A binder for this site on Xenopus tropicalis ubiquitin-like protein 4A has to cover aliphatic and aromatic side chains spread over several helices, with charged and polar groups scattered among them. Shielding nonpolar surface from water is favorable, but any polar group buried with it needs a partner.

Target sequence: MQLTVKALKGKEANIQVSEGDTVLAVKRLVEEKLKVPVSQQRLLFRGKALADEHCLAHYSIGPGSRLNLMVKEQVAPEGHSGGNTAWKSLSVILRKHFSPTDAERVLEYVQKDYERSLSLLSLDDIERLATRILHPQYSEATDLGFLD

Starting binder, a three-helix protein of 64 residues: SPSEEELLKVAKKLYKKIFGSPPDVKMYNFLKEIIRKLKKEGYSPAFIILITLLVIRALKKIFN

This is the structural model for those sequences.
Amino acid sequence: MQLTVKALKGKEANIQVSEGDTVLAVKRLVEEKLKVPVSQQRLLFRGKALADEHCLAHYSIGPGSRLNLMVKEQVAPEGHSGGNTAWKSLSVILRKHFSPTDAERVLEYVQKDYERSLSLLSLDDIERLATRILHPQYSEATDLGFLD
Amino acid sequence: SPSEEELLKVAKKLYKKIFGSPPDVKMYNFLKEIIRKLKKEGYSPAFIILITLLVIRALKKIFN
């Protein structure tokens, strides 16, 4: 069956797969076609993040389904590593403004919430949210549903 | 692409929506520093907004 995979502000790819194929197998095909490393890929179907170990049938993905590809902003898994991350920059700024204990608590909470946010939202959704906030006529609370 | 000032405007609105009031001077400078640093390091506007939002949510959760 054929699926369409669309990256945010990027190219689309059509891929030929079976319902019994794993999400990981799909990510490998996407890596070949869109040149995005598997480790940086987050695939979504109808807003749900797809787990690598499950088959496409687990998510009821059928012929002609459209998947969204989110590219993680950082190379490191979950966006955290000792030398190359937004987390290091955030930690430095937090320690300037909060106690070491409070800075650590805030950072840990942000990192956990980041993983949940990636599983619930695409970067496309976040861009639409930002656009709505910059145009006051769309600053309704319902546009921030994942916050509530 | 949004400027630092536009991103900060978004951050102030997010803060007000979550806390019910605009940030004071100390909080404003904190948010500004985050946005400036991440923008200088080349992160996308969407990522900067997400991180800023998550920081505001964490502060609300931890400090009420």
């Amino acid at each position: 069956m054929q699926l369409t995979v669309k990256a945010l502000k990027g190219k689309e790819a059509n891929i030929q797969v079976s319902e019994g194929d794993t999400v990981l197998a799909v990510k490998r095909l996407v890596e070949e076609k869109l040149k995005v490393p598997v480790s940086q890929q987050r695939l979504l179907f109808r807003g749900k993040a797809l787990a690598d170990e499950h088959c496409l049938a687990h998510y009821s993905i059928g012929p002609g389904s459209r998947l969204n590809l989110m590219v993680k902003e950082q190379v490191a898994p979950e966006g955290h590593s000792g030398g190359n991350t937004a987390w290091k920059s955030l930690s430095v700024i937090l320690r300037k403004h909060f106690s070491p204990t409070d800075a650590e608590r805030v950072l840990e909470y942000v990192q956990k919430d980041y993983e949940r946010s990636l599983s619930l939202l695409s970067l496309d959704d976040i861009e639409r949210l930002a656009t709505r906030i910059l145009h006051p006529q769309y600053s309704e609370a319902t546009d921030l549903g994942f916050l509530d | 692409s949004p400027s630092e000032e536009e991103l900060l405007k978004v951050a102030k609105k997010l803060y007000k929506k979550i806390f019910g009031s605009p940030p004071d001077v100390k909080m404003y400078n904190f948010l500004k520093e985050i946005i400036r640093k991440l923008k200088k390091e080349g992160y996308s506007p969407a990522f900067i907004i997400l991180i800023t939002l998550l920081v505001i949510r964490a502060l609300k959760k931890i400090f009420n």

All structures and binding outcomes here are predicted, not measured. Each trial makes several replacements in the template, the best design up to that point, so the outcome belongs to the whole set.

## Trial 1: positions 10, 17 and 53

V10I+K17L+L53Y lowers predicted affinity relative to the starting design. On helix 1, I10 keeps valine's contacts with target I133 and L134 and adds A130, while neither residue at 17 has a steady partner. On helix 3, Y53 loses leucine's contacts with target F146 and L147. Crowding at 10 or lost burial at 53 could be responsible.

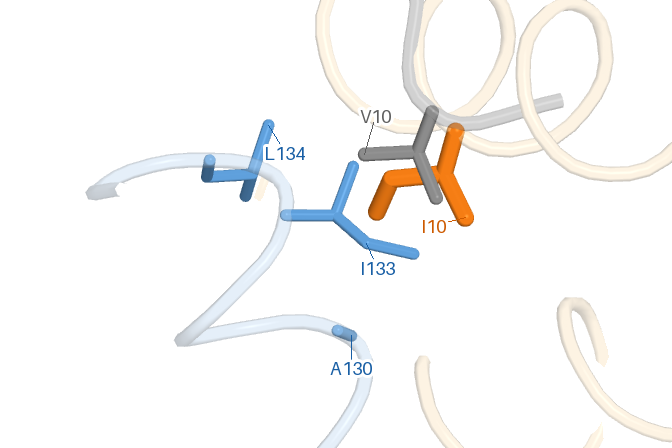
V10I beside target A130, I133 and L134, with the old side chain gray, the new one orange and target residues blue. Each close-up shows one of several predicted models, with close polar atoms joined by dashes; some don't hold up in repeat predictions, and the text doesn't count them.

## Trial 2: positions 9, 13 and 38

K9N+K13R+L38F scores slightly above the start and becomes the template. On helix 2, leucine 38 reaches only target A86, whereas phenylalanine also covers S89 and L90, a plausible gain in buried surface. R13 keeps lysine's hydrogen bond to the target I133 backbone but no longer rests against that residue. Position 9 remains without a steady contact.

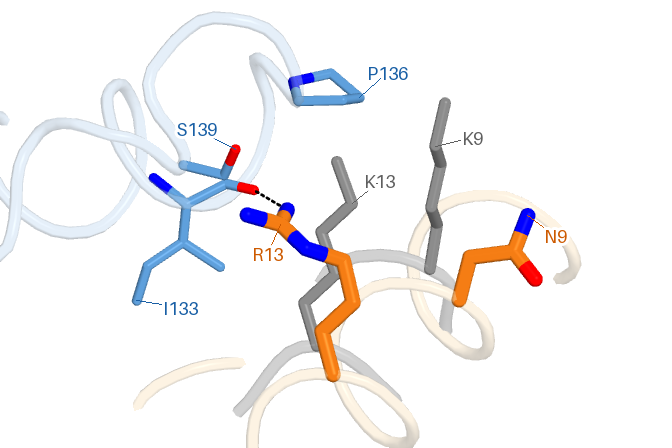
K13R and K9N with target I133, P136 and S139.

## Trial 3: positions 41, 47 and 49

E41T+F47W+I49D leaves computed binding about the same, and the template stands. T41 gives up a hydrogen bond to target S89, W47 keeps target Y114 but loses A86, and D49 keeps target L134 but loses A130 and I133. The binder shifts, and new helix 1 contacts may offset these losses.

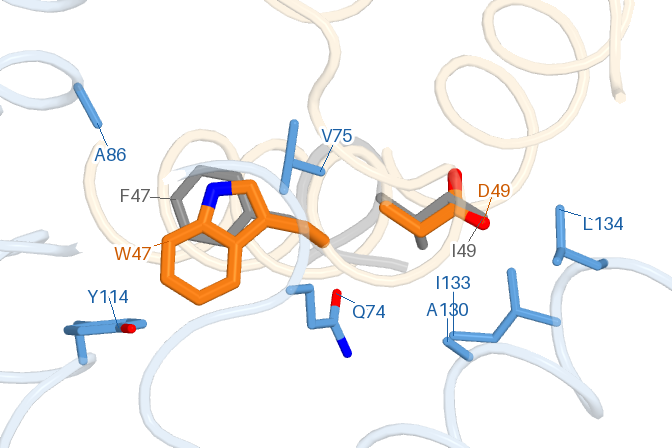
F47W and I49D with target A86, Y114, A130, I133 and L134.

## Trial 4: positions 17, 33 and 50

K17M+E33D+L50R is predicted to be harmless but brings no gain and is set aside. In a shifted pose, R50 still lies against target Y114 and I126 and adds hydrogen bonds to S117 and nearby backbone, which may just repay the cost of desolvating its charge. D33 retains glutamate's polar links to target K96 and H97 but loses I93, and M17 only grazes the target.

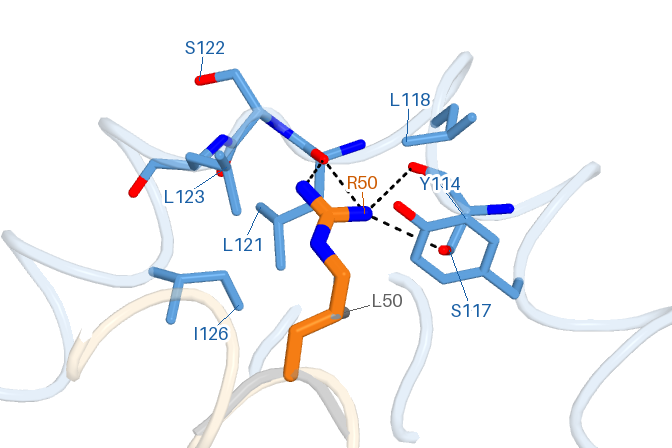
L50R with target Y114, S117, L121, S122, L123 and I126, the old binder overlaid on the new pose.

## Trial 5: positions 10, 47 and 51

With V10G+F47Y+I51M, predicted affinity is higher, and all three replacements are carried forward. Glycine nearly abandons valine's contacts with target I133 and L134, but binder L14 and L7 now meet those residues, suggesting that helix 1 settles more comfortably. Flexible M51 adds target Y114 to isoleucine's contact with W87, while Y47 keeps phenylalanine's partners.

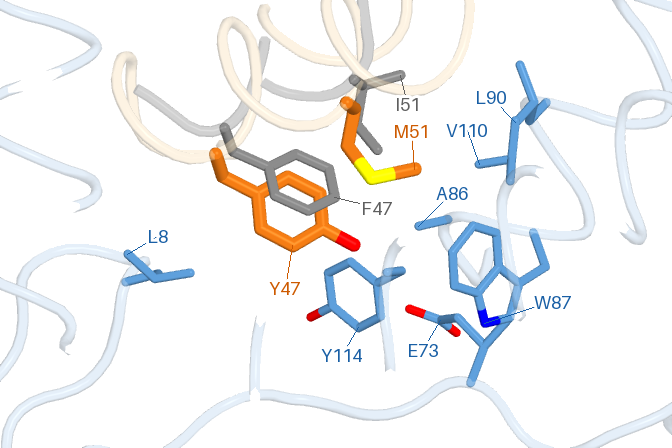
F47Y and I51M with target A86, W87, L90, V110 and Y114.

## Trial 6: positions 30, 52 and 54

Computed binding goes up slightly with F30V+T52L+L54A, giving a new template. V30 keeps target H97 but loses I93, L94 and F98, while binder K26 gains contact with target H97 and F98 and a hydrogen bond to the H97 backbone. The smaller residue may make room for this lysine. A54 still reaches target D113 and Y114, and position 52 has no steady partner before or after.

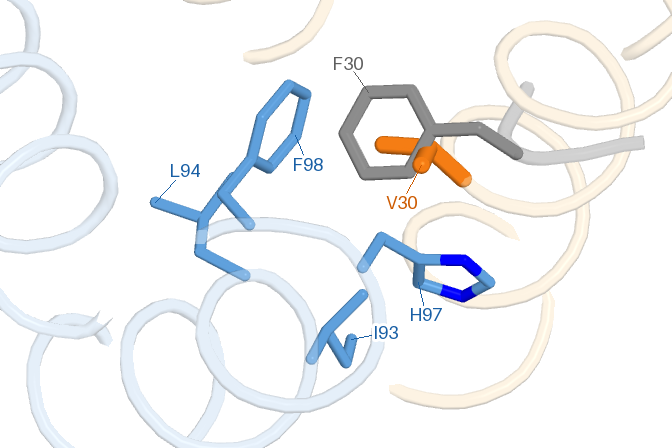
F30V with target I93, L94, H97 and F98.

## Trial 7: positions 7, 13 and 54

L7F+R13W+A54Y is predicted to bind more weakly and is dropped. F7 keeps target L134, W13 gains target S139 and T142, and Y54 adds target V110 and a hydrogen bond to S117. However, binder L50 loses target S117 and L118, and binder E41 loses its bond to target S89. The added rings may displace existing interactions.

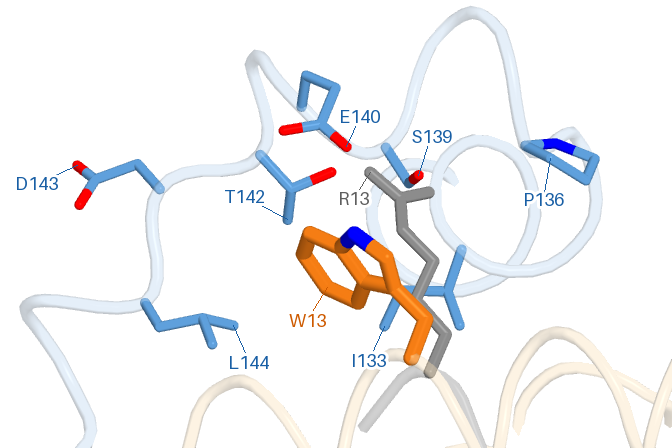
R13W with target I133, P136, S139 and T142.

## Trial 8: positions 37, 50 and 62

K37R+L50F+I62V scores below the template, which is retained. R37 adds a hydrogen bond to target S89, F50 has the same partners as leucine, and V62 adds target Y109. These contacts do not explain the decline, although losses at binder A46, A54 and F63 hint that helix 3 sits less well.

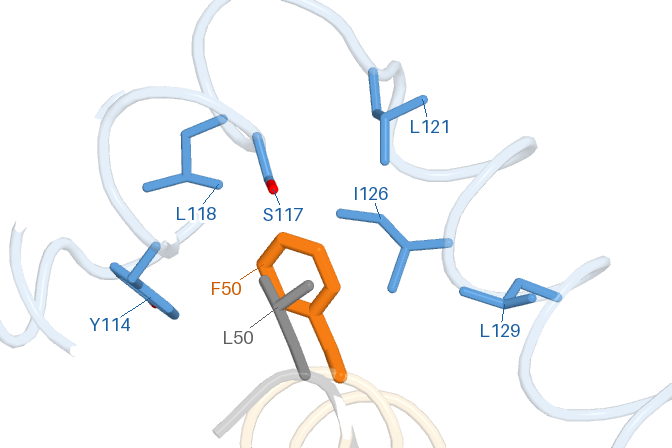
L50F with target Y114, S117, L118 and I126.

## Trial 9: positions 10, 14 and 37

Predicted affinity is far lower with G10I+L14Y+K37H, and none is kept. I10 presses against target I133, L134 and L144, while Y14 trades leucine's contact with target I133 for L144. This may undo the helix 1 arrangement that arose in trial 5. H37 keeps lysine's partners and forms a hydrogen bond to target S89 as binder E41 loses its own.

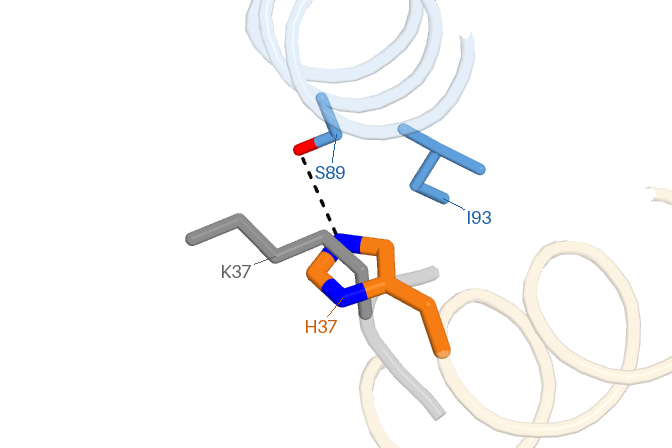
K37H with target S89 and I93.

## Trial 10: positions 43, 46 and 58

Y43W+A46M+A58V is predicted to be harmful and is discarded. In the binder loop, Y43 only brushes target A86, whereas W43 meets target V75, A86 and Y114. M46 adds target K72, and V58 adds target V106 and V110, but binder K61 loses target Y109. Valine's branching, less favorable in a helix than alanine's methyl group, is one possible cost.

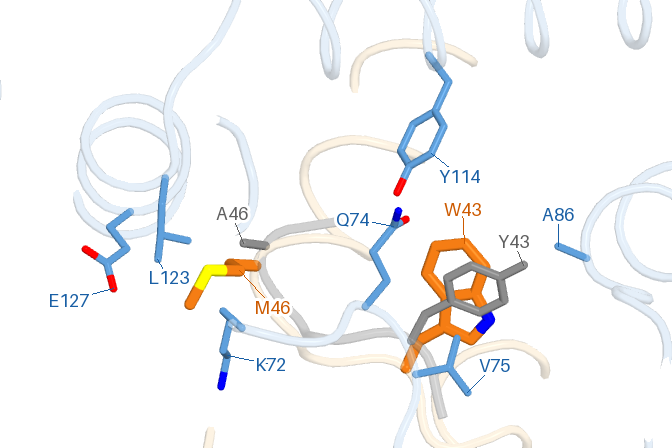
Y43W and A46M with target K72, V75, A86, Y114 and E127.

## Trial 11: positions 7, 46 and 61

L7F+A46F+K61I scores about level with the template and is not adopted. F7 and I61 keep their predecessors' partners, target L134 and Y109 respectively. F46 extends beyond target I126 and E127 to L8 and A130, while binder L50 and M51 lose contacts. Position 46 thus seems able to accept bulk, with no evident benefit.

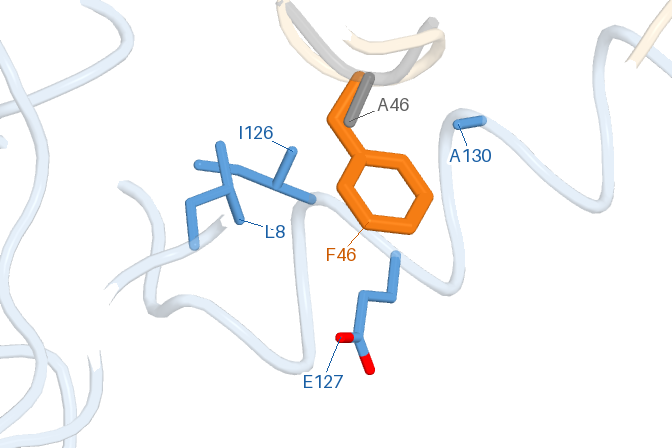
A46F with target L8, I126, E127 and A130.

## Trial 12: positions 41, 53 and 62

E41L+L53R+I62V is predicted to bind slightly more tightly and becomes the template. Where leucine 53 makes only glancing contact, arginine lies along target L129 and hydrogen-bonds to S117 and the L147 backbone, a pattern suited to its nonpolar stem and polar tip. L41 exchanges a hydrogen bond to target S89 for contact with T85. V62 adds target Y109, as it also does in the lower-scoring trial 8.

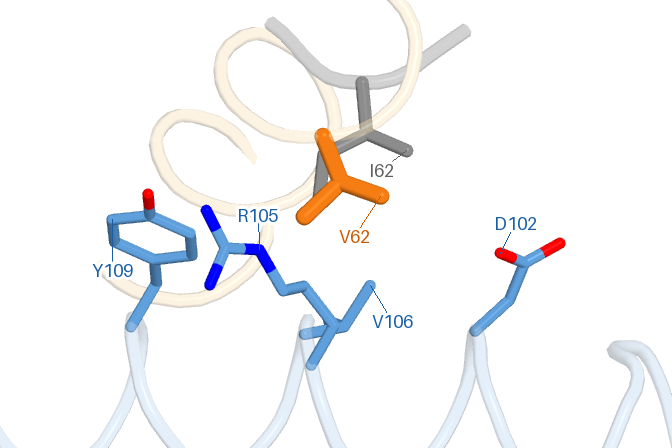
I62V with target D102, R105, V106 and Y109.

## Trial 13: positions 10, 30 and 51

Computed binding goes down slightly with G10A+V30F+M51I, so the template stays. A10 engages target I133 and L134, but binder L7 loses its hold on the latter. Likewise, F30 regains target I93 and L94, but binder K26 loses target H97. Both exchanges suggest competition between neighboring binder side chains. I51 keeps methionine's partners.

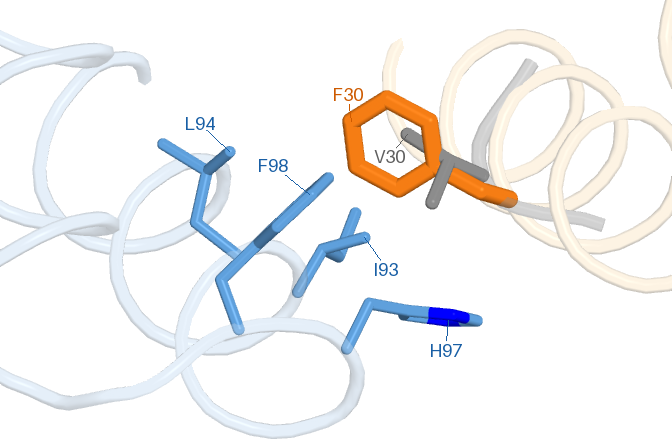
V30F with target I93, L94, H97 and F98.

## Trial 14: positions 53, 54 and 58

R53M+A54R+A58I gives lower predicted affinity and is not kept. M53 offers nonpolar contacts in place of arginine's hydrogen bonds. R54 forms a salt bridge with target D113 but sits near target R116, where repulsion may cancel the benefit. I58 adds bulk without reaching any partner that alanine lacks.

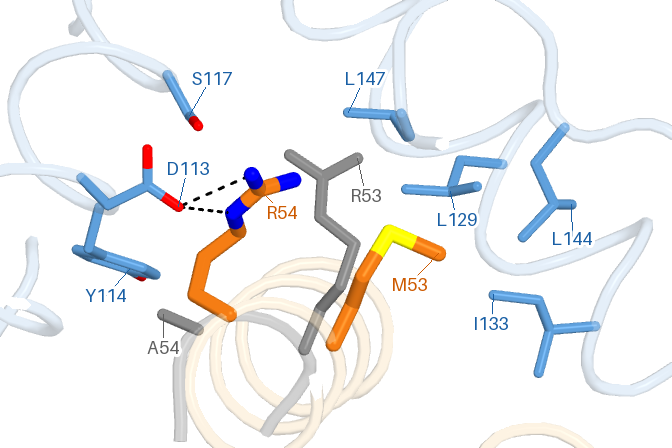
R53M and A54R with target D113, Y114, S117, L129 and L147.

## Trial 15: positions 8, 33 and 53

Predicted affinity hardly moves with L8I+E33D+R53L, and the template is unchanged. Position 8 has no steady target contact, and D33 preserves glutamate's interactions with target I93, K96 and H97. L53 loses arginine's hydrogen bonds at no apparent net cost, which cautions against crediting them with the gain in trial 12.

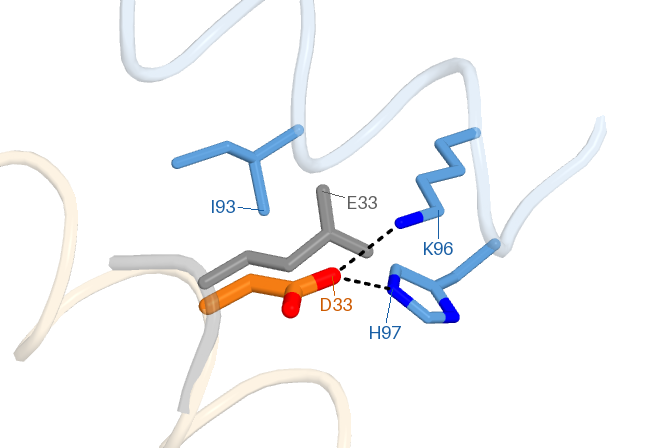
E33D with target I93, K96 and H97.

## Trial 16: positions 47, 49 and 59

Y47M+I49L+L59Y scores below the template and is dropped. M47 trades target V75 for L8 and Y114, L49 loses target I133, and Y59 keeps target F98 but loses V106. The original aliphatic shapes at 49 and 59 may fit these nonpolar patches better. Binder R13 and K26 also lose hydrogen bonds to the target backbone.

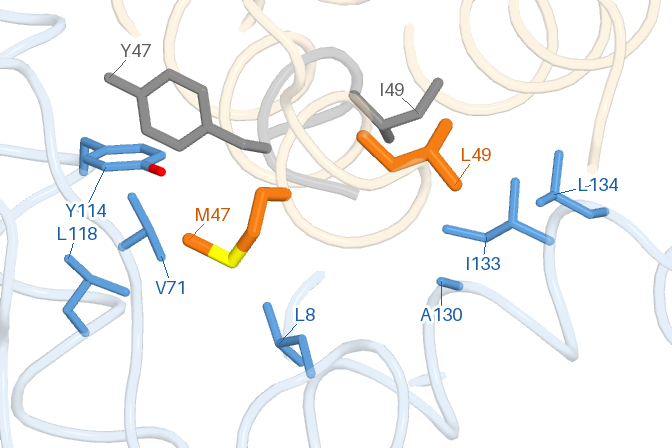
Y47M and I49L with target L8, Y114, A130, I133 and L134.

## Trial 17: positions 10, 26 and 53

G10Y+K26H+R53I is predicted to bind far more weakly and is discarded. Y10 sets a ring against target I133, the pose shifts, binder L7 loses target L134, and binder R13 loses its backbone hydrogen bonds. H26 reproduces lysine's contacts, and I53 sheds bonds that appear dispensable in trial 15, leaving bulk at 10 as the likeliest cause.

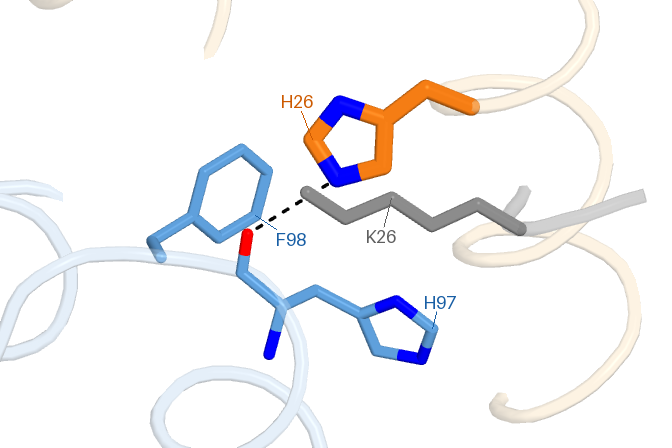
K26H with target H97 and F98.

## Trial 18: positions 51, 54 and 62

With M51V+A54M+V62K, computed binding goes down, and the template stands. V51 exchanges target W87 and Y114 for L90. M54 adds target Y114, while binder L50 and R53 both lose target S117, perhaps through crowding. K62 gains a salt bridge to target D102, which does not rescue the set.

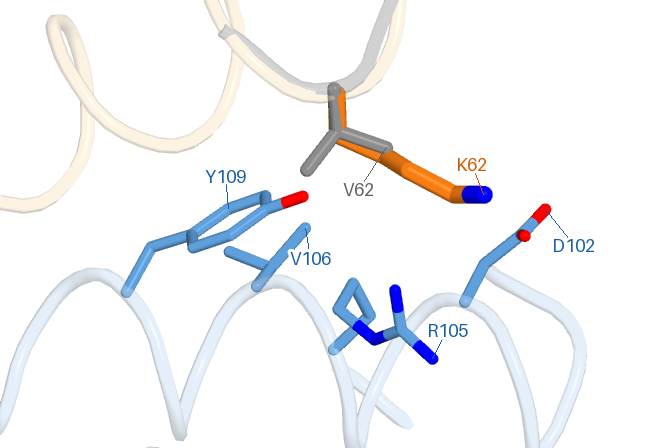
V62K with target D102, R105, V106 and Y109.

## The resulting design

The best design comes from trial 12 and carries K9N+V10G+K13R+F30V+L38F+E41L+F47Y+I51M+T52L+L53R+L54A+I62V. It scores far above the start, and its interface is predicted with confidence.

Final sequence: SPSEEELLNGAKRLYKKIFGSPPDVKMYNVLKEIIRKFKKLGYSPAYIILMLRAVIRALKKVFN

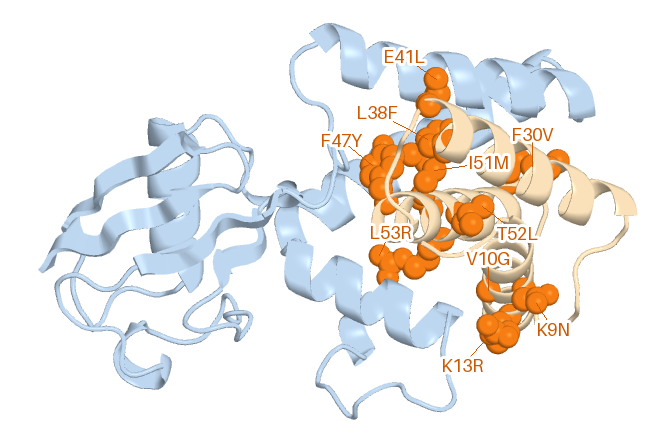
The final complex, with the target pale blue, the binder pale orange and side chains that differ from the start as orange spheres.

## What the predictions favor

The predictions favor a largely nonpolar face on binder helix 3. Its I49 meets target A130, I133 and L134, its L50 meets target Y114 and I126, and its M51 meets target W87 and Y114. Binder V55, L59, V62 and F63 continue this face across target L90, F98, V106 and V110, while I34 and F38 on helix 2 cover target A86, L90 and I93.

Polar groups complete the modelled interface. An acidic residue at binder position 33 pairs with target K96 and H97, binder R57 with target D113, and binder K17 with target D148. Long basic side chains at binder positions 13, 26 and 53 reach the target backbone, although leucine also appears acceptable at 53.

Since no replacement is tested alone, individual preferences remain inferences. The most consistent is for small residues where the binder approaches closely: glycine at 10 and alanine at 54 and 58, with weaker support for valine over phenylalanine at 30. The predictions argue against bulk at these positions, above all at 10, because the contacts a larger side chain gains often come at the expense of its neighbors.